Side-chain swaps in an antibody Fv modelled against a Pseudovibrio protein

The target was an integrase DNA-binding domain-containing protein from an unclassified Pseudovibrio, possibly one domain of it.

Target sequence (residues unprefixed): MATRLTNSDLKNFKYEGKRIRLSDSVEEGLLVTVGAKTKTFSVYVKVAGQRLYETLGYFPELSVDEAREKVRKMKKTLCAKG

Starting Fv (heavy chain H:, light chain L:, each numbered sequentially): VH: QVQLQESGPGLVKPSETLSLTCTVSGGSISTFLTEWGWIRQPPGKGLEWIGSIDFNGKTDYNPSLKSRVTISVDTSKNQFSLKMNSMTAADTAVYYCARDGIHFIEGRRLILTDSFGYWGQGTLVTVSS VL: QSALTQPPSVSGAPGQRVAISCTGSSANIGGGYPVHWYQQLPRTAPKLLIYGGNKRPSGVPDRFSGSQSGTSASLVITGLQPEDEADYFCQSYDSSLKSLVFGTGTKVTVL

All structures and binding changes were computed predictions, not laboratory measurements.

The first mutant, H:Arg108Lys + H:Leu110His, gave a predicted gain over the starting Fv and became the running best. In CDR-H3, H:His110 preserved the leucine's backbone hydrogen bond and packing with Tyr53, on a target strand. H:Lys108 only grazed Glu54, where the arginine had formed a salt bridge, and H:Glu35 lost its bridge to Lys46. L:Tyr33 newly touched Gly49, but the contacts did not readily explain the gain.

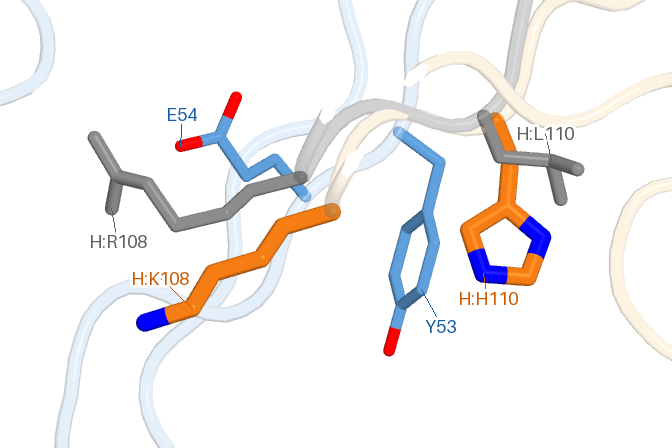
H:Arg108Lys and H:Leu110His near Tyr53 and Glu54, with old side chains gray, new ones orange and target residues blue. These views use one predicted model apiece and draw its polar contacts as dashes; the description keeps to bonds found in a majority of the models.

H:Asn56Val + H:Lys58Tyr brought a predicted loss against the running best. In CDR-H2, the valine settled against Leu31 and Tyr44, while the tyrosine replaced a salt bridge to Glu28 with simple packing. The backbones of H:Leu33 and H:Thr113 also stopped hydrogen bonding to Arg51. The added nonpolar contact may not have repaid these polar losses.

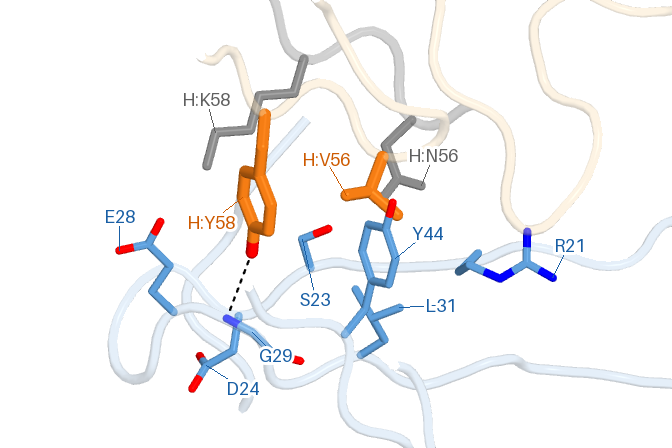
H:Asn56Val and H:Lys58Tyr with Glu28, Leu31 and Tyr44.

With H:Phe104Tyr + L:Tyr93Glu, the model predicted a gain, and both swaps entered the running best. Neither old residue had held a steady contact in the preceding design. The hydroxyl-bearing H:Tyr104 now hydrogen bonded to Gln50, and L:Glu93 in CDR-L3 formed a salt bridge with Lys46. Either partnership could have helped, although H:Leu33, H:Asp100 and H:Thr113 lost polar links to Arg51.

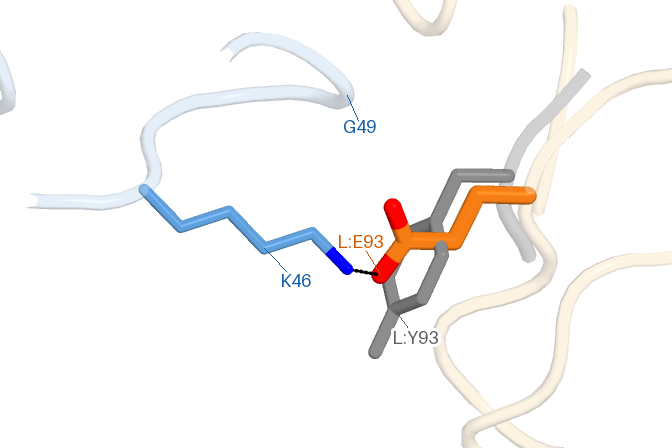
L:Tyr93Glu beside Lys46 and Gly49.

A large predicted loss followed H:Tyr104Arg + H:Asp114His. The arginine gave up the hydrogen bond to Gln50. The histidine kept its backbone bond to Gly49 and added contacts with Lys46 and Arg51. Adding a positive charge and removing a negative one near these basic residues was plausibly unfavorable, despite the extra contacts.

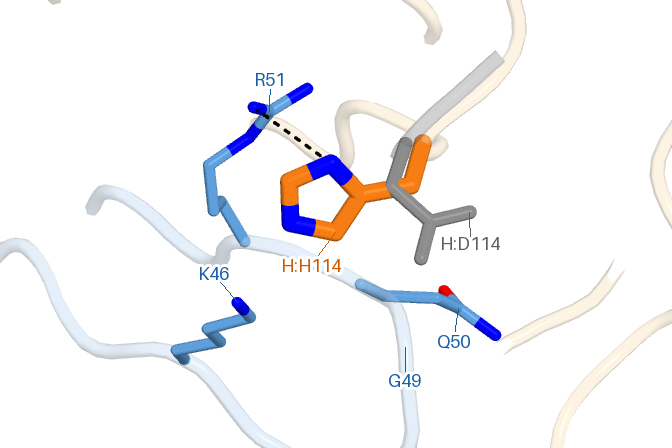
H:Asp114His among Lys46, Gly49, Gln50 and Arg51.

H:Phe55Tyr + L:Tyr33Glu also registered a predicted loss. H:Tyr55 merely brushed Tyr44, against which the phenylalanine had packed. In CDR-L1, the old tyrosine had rested on the Ala48–Gly49 loop; the glutamate retained Ala48 but exchanged packing on Gly49 for a hydrogen bond to its backbone. A charge may have suited this small, uncharged surface poorly.

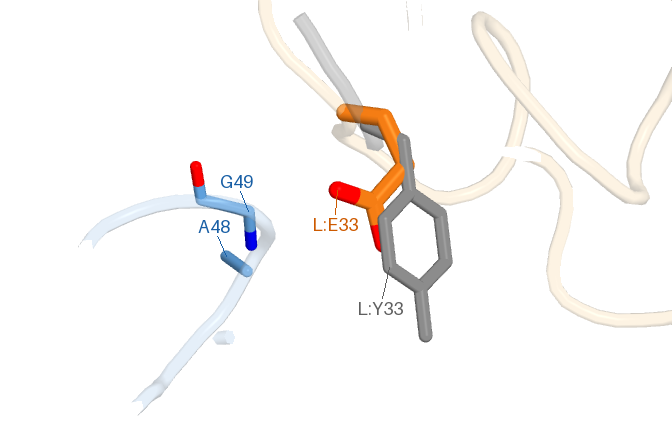
L:Tyr33Glu at Ala48 and Gly49.

For H:Tyr104Asn + H:Leu112Glu, the predicted loss was large. The short asparagine made no lasting contact, forfeiting the Gln50 hydrogen bond. H:Glu112 kept the leucine's backbone bond and packing with Arg51 but formed no salt bridge, so it may have carried an unpaired charge into the interface. H:Ile111 also slipped off Leu52.

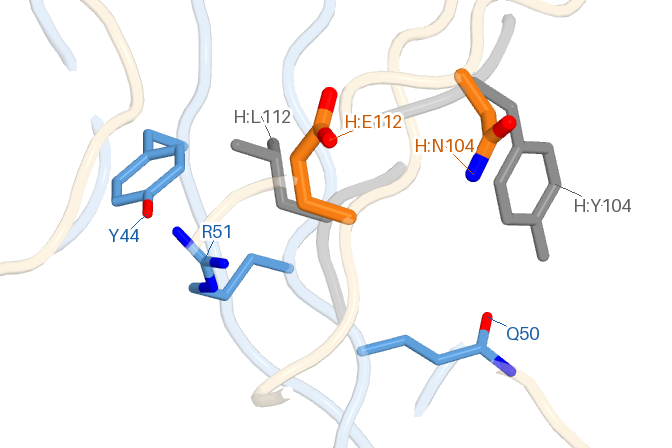
H:Tyr104Asn and H:Leu112Glu with Tyr44, Gln50 and Arg51.

The mutant H:Leu112Tyr + L:Tyr33Glu returned a predicted loss. H:Tyr112 engaged Arg51 just as the leucine had, while L:Glu33 again traded packing on Gly49 for a hydrogen bond. Its presence in two losing mutants cast suspicion on the glutamate, although it was not tested alone.

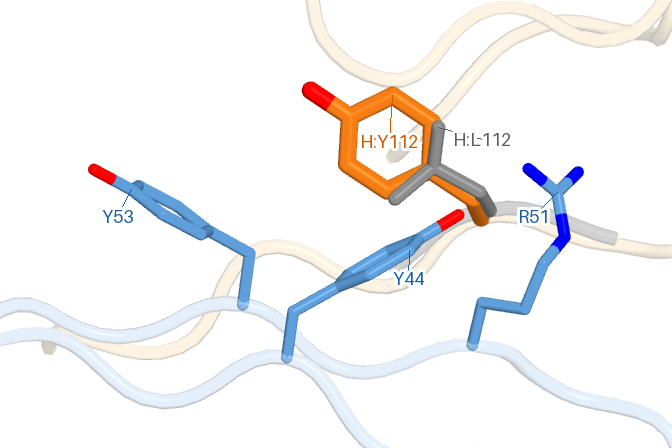
H:Leu112Tyr near Tyr44, Arg51 and Tyr53.

H:Leu33His + H:Asp60Glu produced a large predicted loss. The CDR-H1 leucine had lain against both Tyr44 and Tyr53, whereas the more polar histidine held only Tyr53. The longer H:Glu60 formed salt bridges with Lys46 and Arg51, which the aspartate had scarcely reached. Poorer hydrophobic packing may have outweighed these new charge pairs.

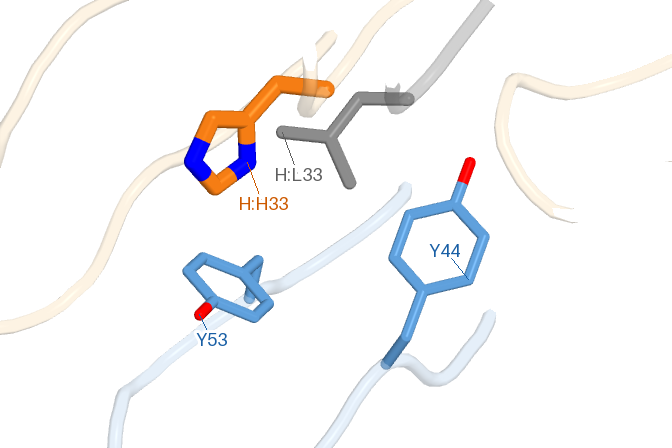
H:Leu33His beside Tyr44 and Tyr53.

Predicted binding was essentially unchanged by H:Phe32Tyr + H:Leu112Tyr, and the running best stood. H:Tyr32 lay against Arg21 and Tyr53 as the phenylalanine had, and H:Tyr112 retained the backbone bond and packing with Arg51. A ring thus seemed tolerable at H:112, pointing further to L:Glu33 as the earlier liability.

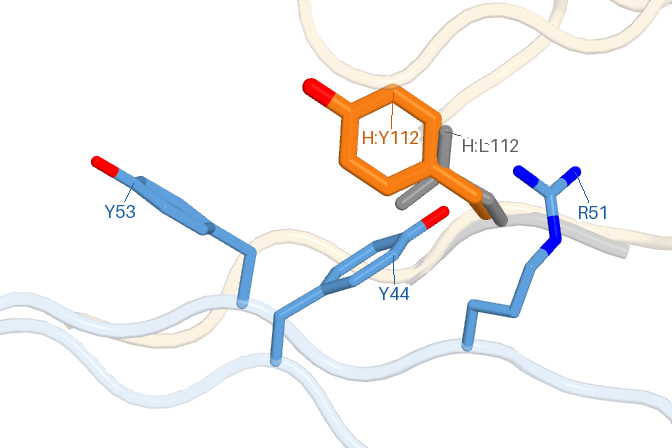
H:Leu112Tyr with Tyr44, Arg51 and Tyr53.

H:Lys108Arg + H:Arg109His led to a large predicted loss. The restored H:Arg108 regained its salt bridge with Glu54. H:His109 stayed against Leu52 but offered Glu54 only a hydrogen bond in place of the former salt bridge. Apparently, a charge pair from the neighboring position could not substitute for that of H:Arg109.

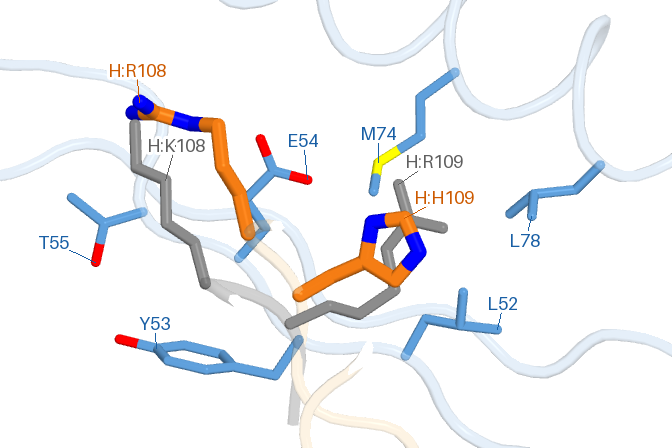
H:Lys108Arg and H:Arg109His near Leu52, Tyr53 and Glu54.

The model assigned a loss in predicted binding to H:Arg109Lys + H:Thr113Phe. Although still positive, the lysine leaned on Leu52 and Glu54 without a salt bridge, suggesting that arginine's reach and guanidinium group mattered. The phenylalanine added packing on Gln50 and a backbone bond to Arg51, where the threonine had made little contact, while H:Ile111 lost Leu52.

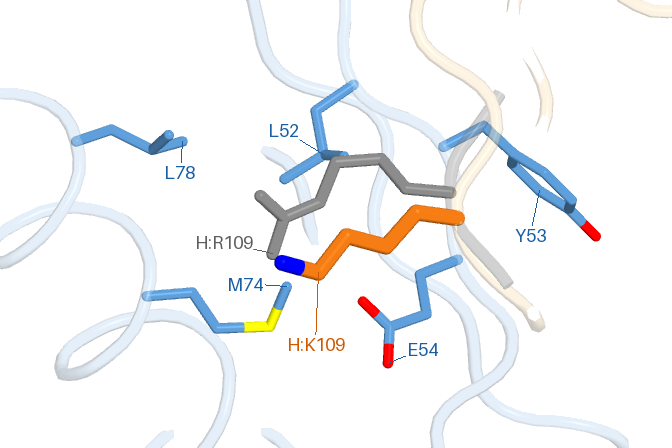
H:Arg109Lys with Leu52, Tyr53 and Glu54.

H:Phe55Tyr + H:Ile102Pro yielded a predicted gain and was carried forward as the running best. H:Tyr55 had less contact with Tyr44 than the phenylalanine, and neither residue at H:102 steadily touched the target. H:Leu33, H:Asp100 and H:Thr113 recovered their links to Arg51, but losing mutants had done the same. Proline might have stiffened CDR-H3 favorably; the contacts left the cause open.

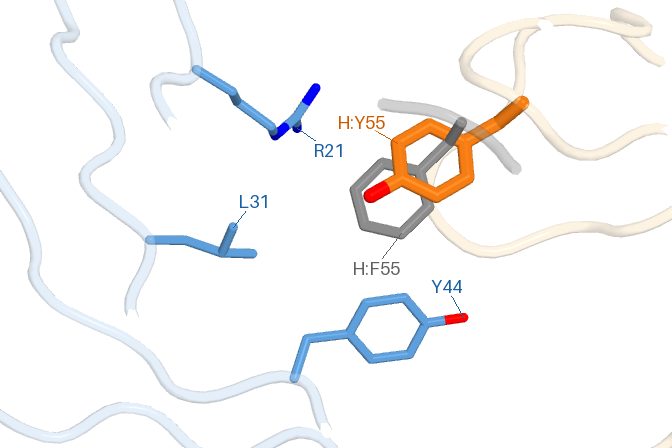
H:Phe55Tyr near Arg21, Leu31 and Tyr44.

Against this new running best, H:Arg109Tyr + L:Glu93His showed a large predicted loss. H:Tyr109 spread over Leu52, Glu54 and the helix residue Met74, but could not form the arginine's salt bridge. L:His93 lost the bridge to Lys46 and only grazed Gly49. Broader packing seemingly failed to replace two charge pairs.

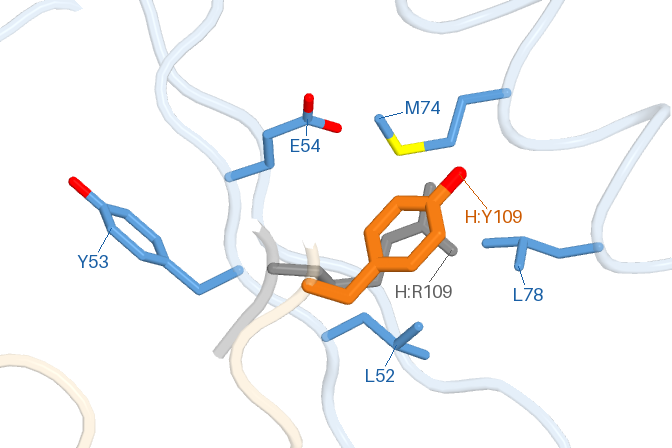
H:Arg109Tyr with Leu52, Glu54, Met74 and Leu78.

No appreciable predicted change came from H:Ile111Tyr + L:Tyr33Ser, which was not adopted. H:Tyr111 kept the isoleucine's contact with Leu52 but not Gln50, and H:Tyr104 lost its hydrogen bond to Gln50. The small serine largely withdrew from Ala48 and Gly49, while L:Glu93 picked up Gly49. A ring at L:33 therefore appeared dispensable in this setting.

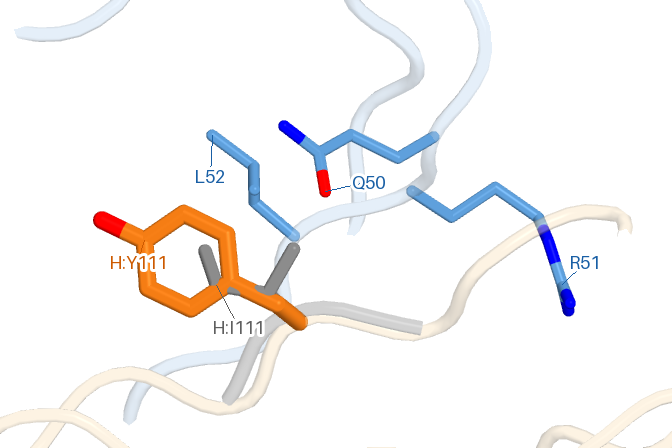
H:Ile111Tyr beside Gln50, Arg51 and Leu52.

H:Leu33Phe + H:Leu112Phe left predicted binding about level, so the running best remained. Both rings kept the leucines' contacts, with H:Phe33 also reaching Leu31 and H:Phe112 reaching Tyr44, although H:Phe32 lost Tyr53. The patch seemed to accept larger hydrophobic groups without rewarding them.

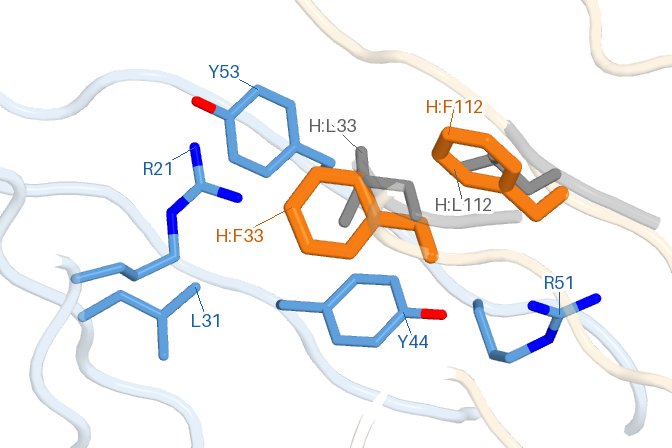
H:Leu33Phe and H:Leu112Phe with Leu31, Tyr44, Arg51 and Tyr53.

H:Ile111Thr + H:Leu112Ser resulted in a predicted loss. The threonine still touched Gln50 and Leu52. The serine kept the backbone bond to Arg51 but replaced the leucine's packing with another hydrogen bond, and the bonds from H:Leu33 to Arg51 and H:Tyr104 to Gln50 disappeared. Smaller, polar side chains probably covered this strand less well.

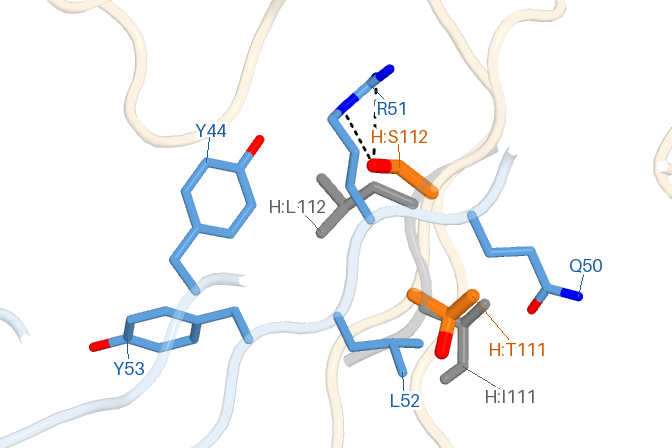
H:Ile111Thr and H:Leu112Ser along Gln50, Arg51 and Leu52.

The best design overall carried H:Phe55Tyr + H:Ile102Pro + H:Phe104Tyr + H:Arg108Lys + H:Leu110His + L:Tyr93Glu. It showed a large predicted gain over the start, with a confidently modelled interface. Because the swaps arrived in pairs, their individual contributions remained unresolved.

Final Fv: VH: QVQLQESGPGLVKPSETLSLTCTVSGGSISTFLTEWGWIRQPPGKGLEWIGSIDYNGKTDYNPSLKSRVTISVDTSKNQFSLKMNSMTAADTAVYYCARDGPHYIEGKRHILTDSFGYWGQGTLVTVSS VL: QSALTQPPSVSGAPGQRVAISCTGSSANIGGGYPVHWYQQLPRTAPKLLIYGGNKRPSGVPDRFSGSQSGTSASLVITGLQPEDEADYFCQSEDSSLKSLVFGTGTKVTVL

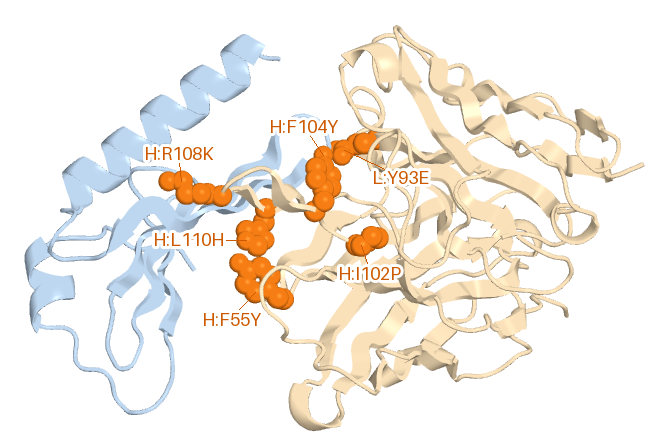
The final complex, with the target pale blue, the Fv pale orange and side chains differing from the start as orange spheres.

Overall, the predictions favored a CDR-H3 laid along the target's Gln50–Glu54 strand, with backbone bonds from H:110 to Tyr53 and H:112 to Arg51. They favored arginine at H:109 for Glu54, tyrosine at H:104 near Gln50, and acidic residues at L:93 and H:114 facing Lys46 and Arg51, the latter also paired with H:Glu35 and H:Asp100. Packing was best served by a ring at H:32 against Arg21 and Tyr53, leucine or phenylalanine at H:33 against Tyr44 and Tyr53, and bulky hydrophobic or aromatic residues at H:111 and H:112.

The swaps to avoid, all judged from paired changes, were replacements of H:Arg109 (even by lysine) or H:Tyr104, removal of the acid at L:93 or H:114, histidine at H:33, serine or glutamate at H:112, and glutamate at L:33. Extra packing or salt bridges did not reliably bring a predicted gain when established contacts were given up.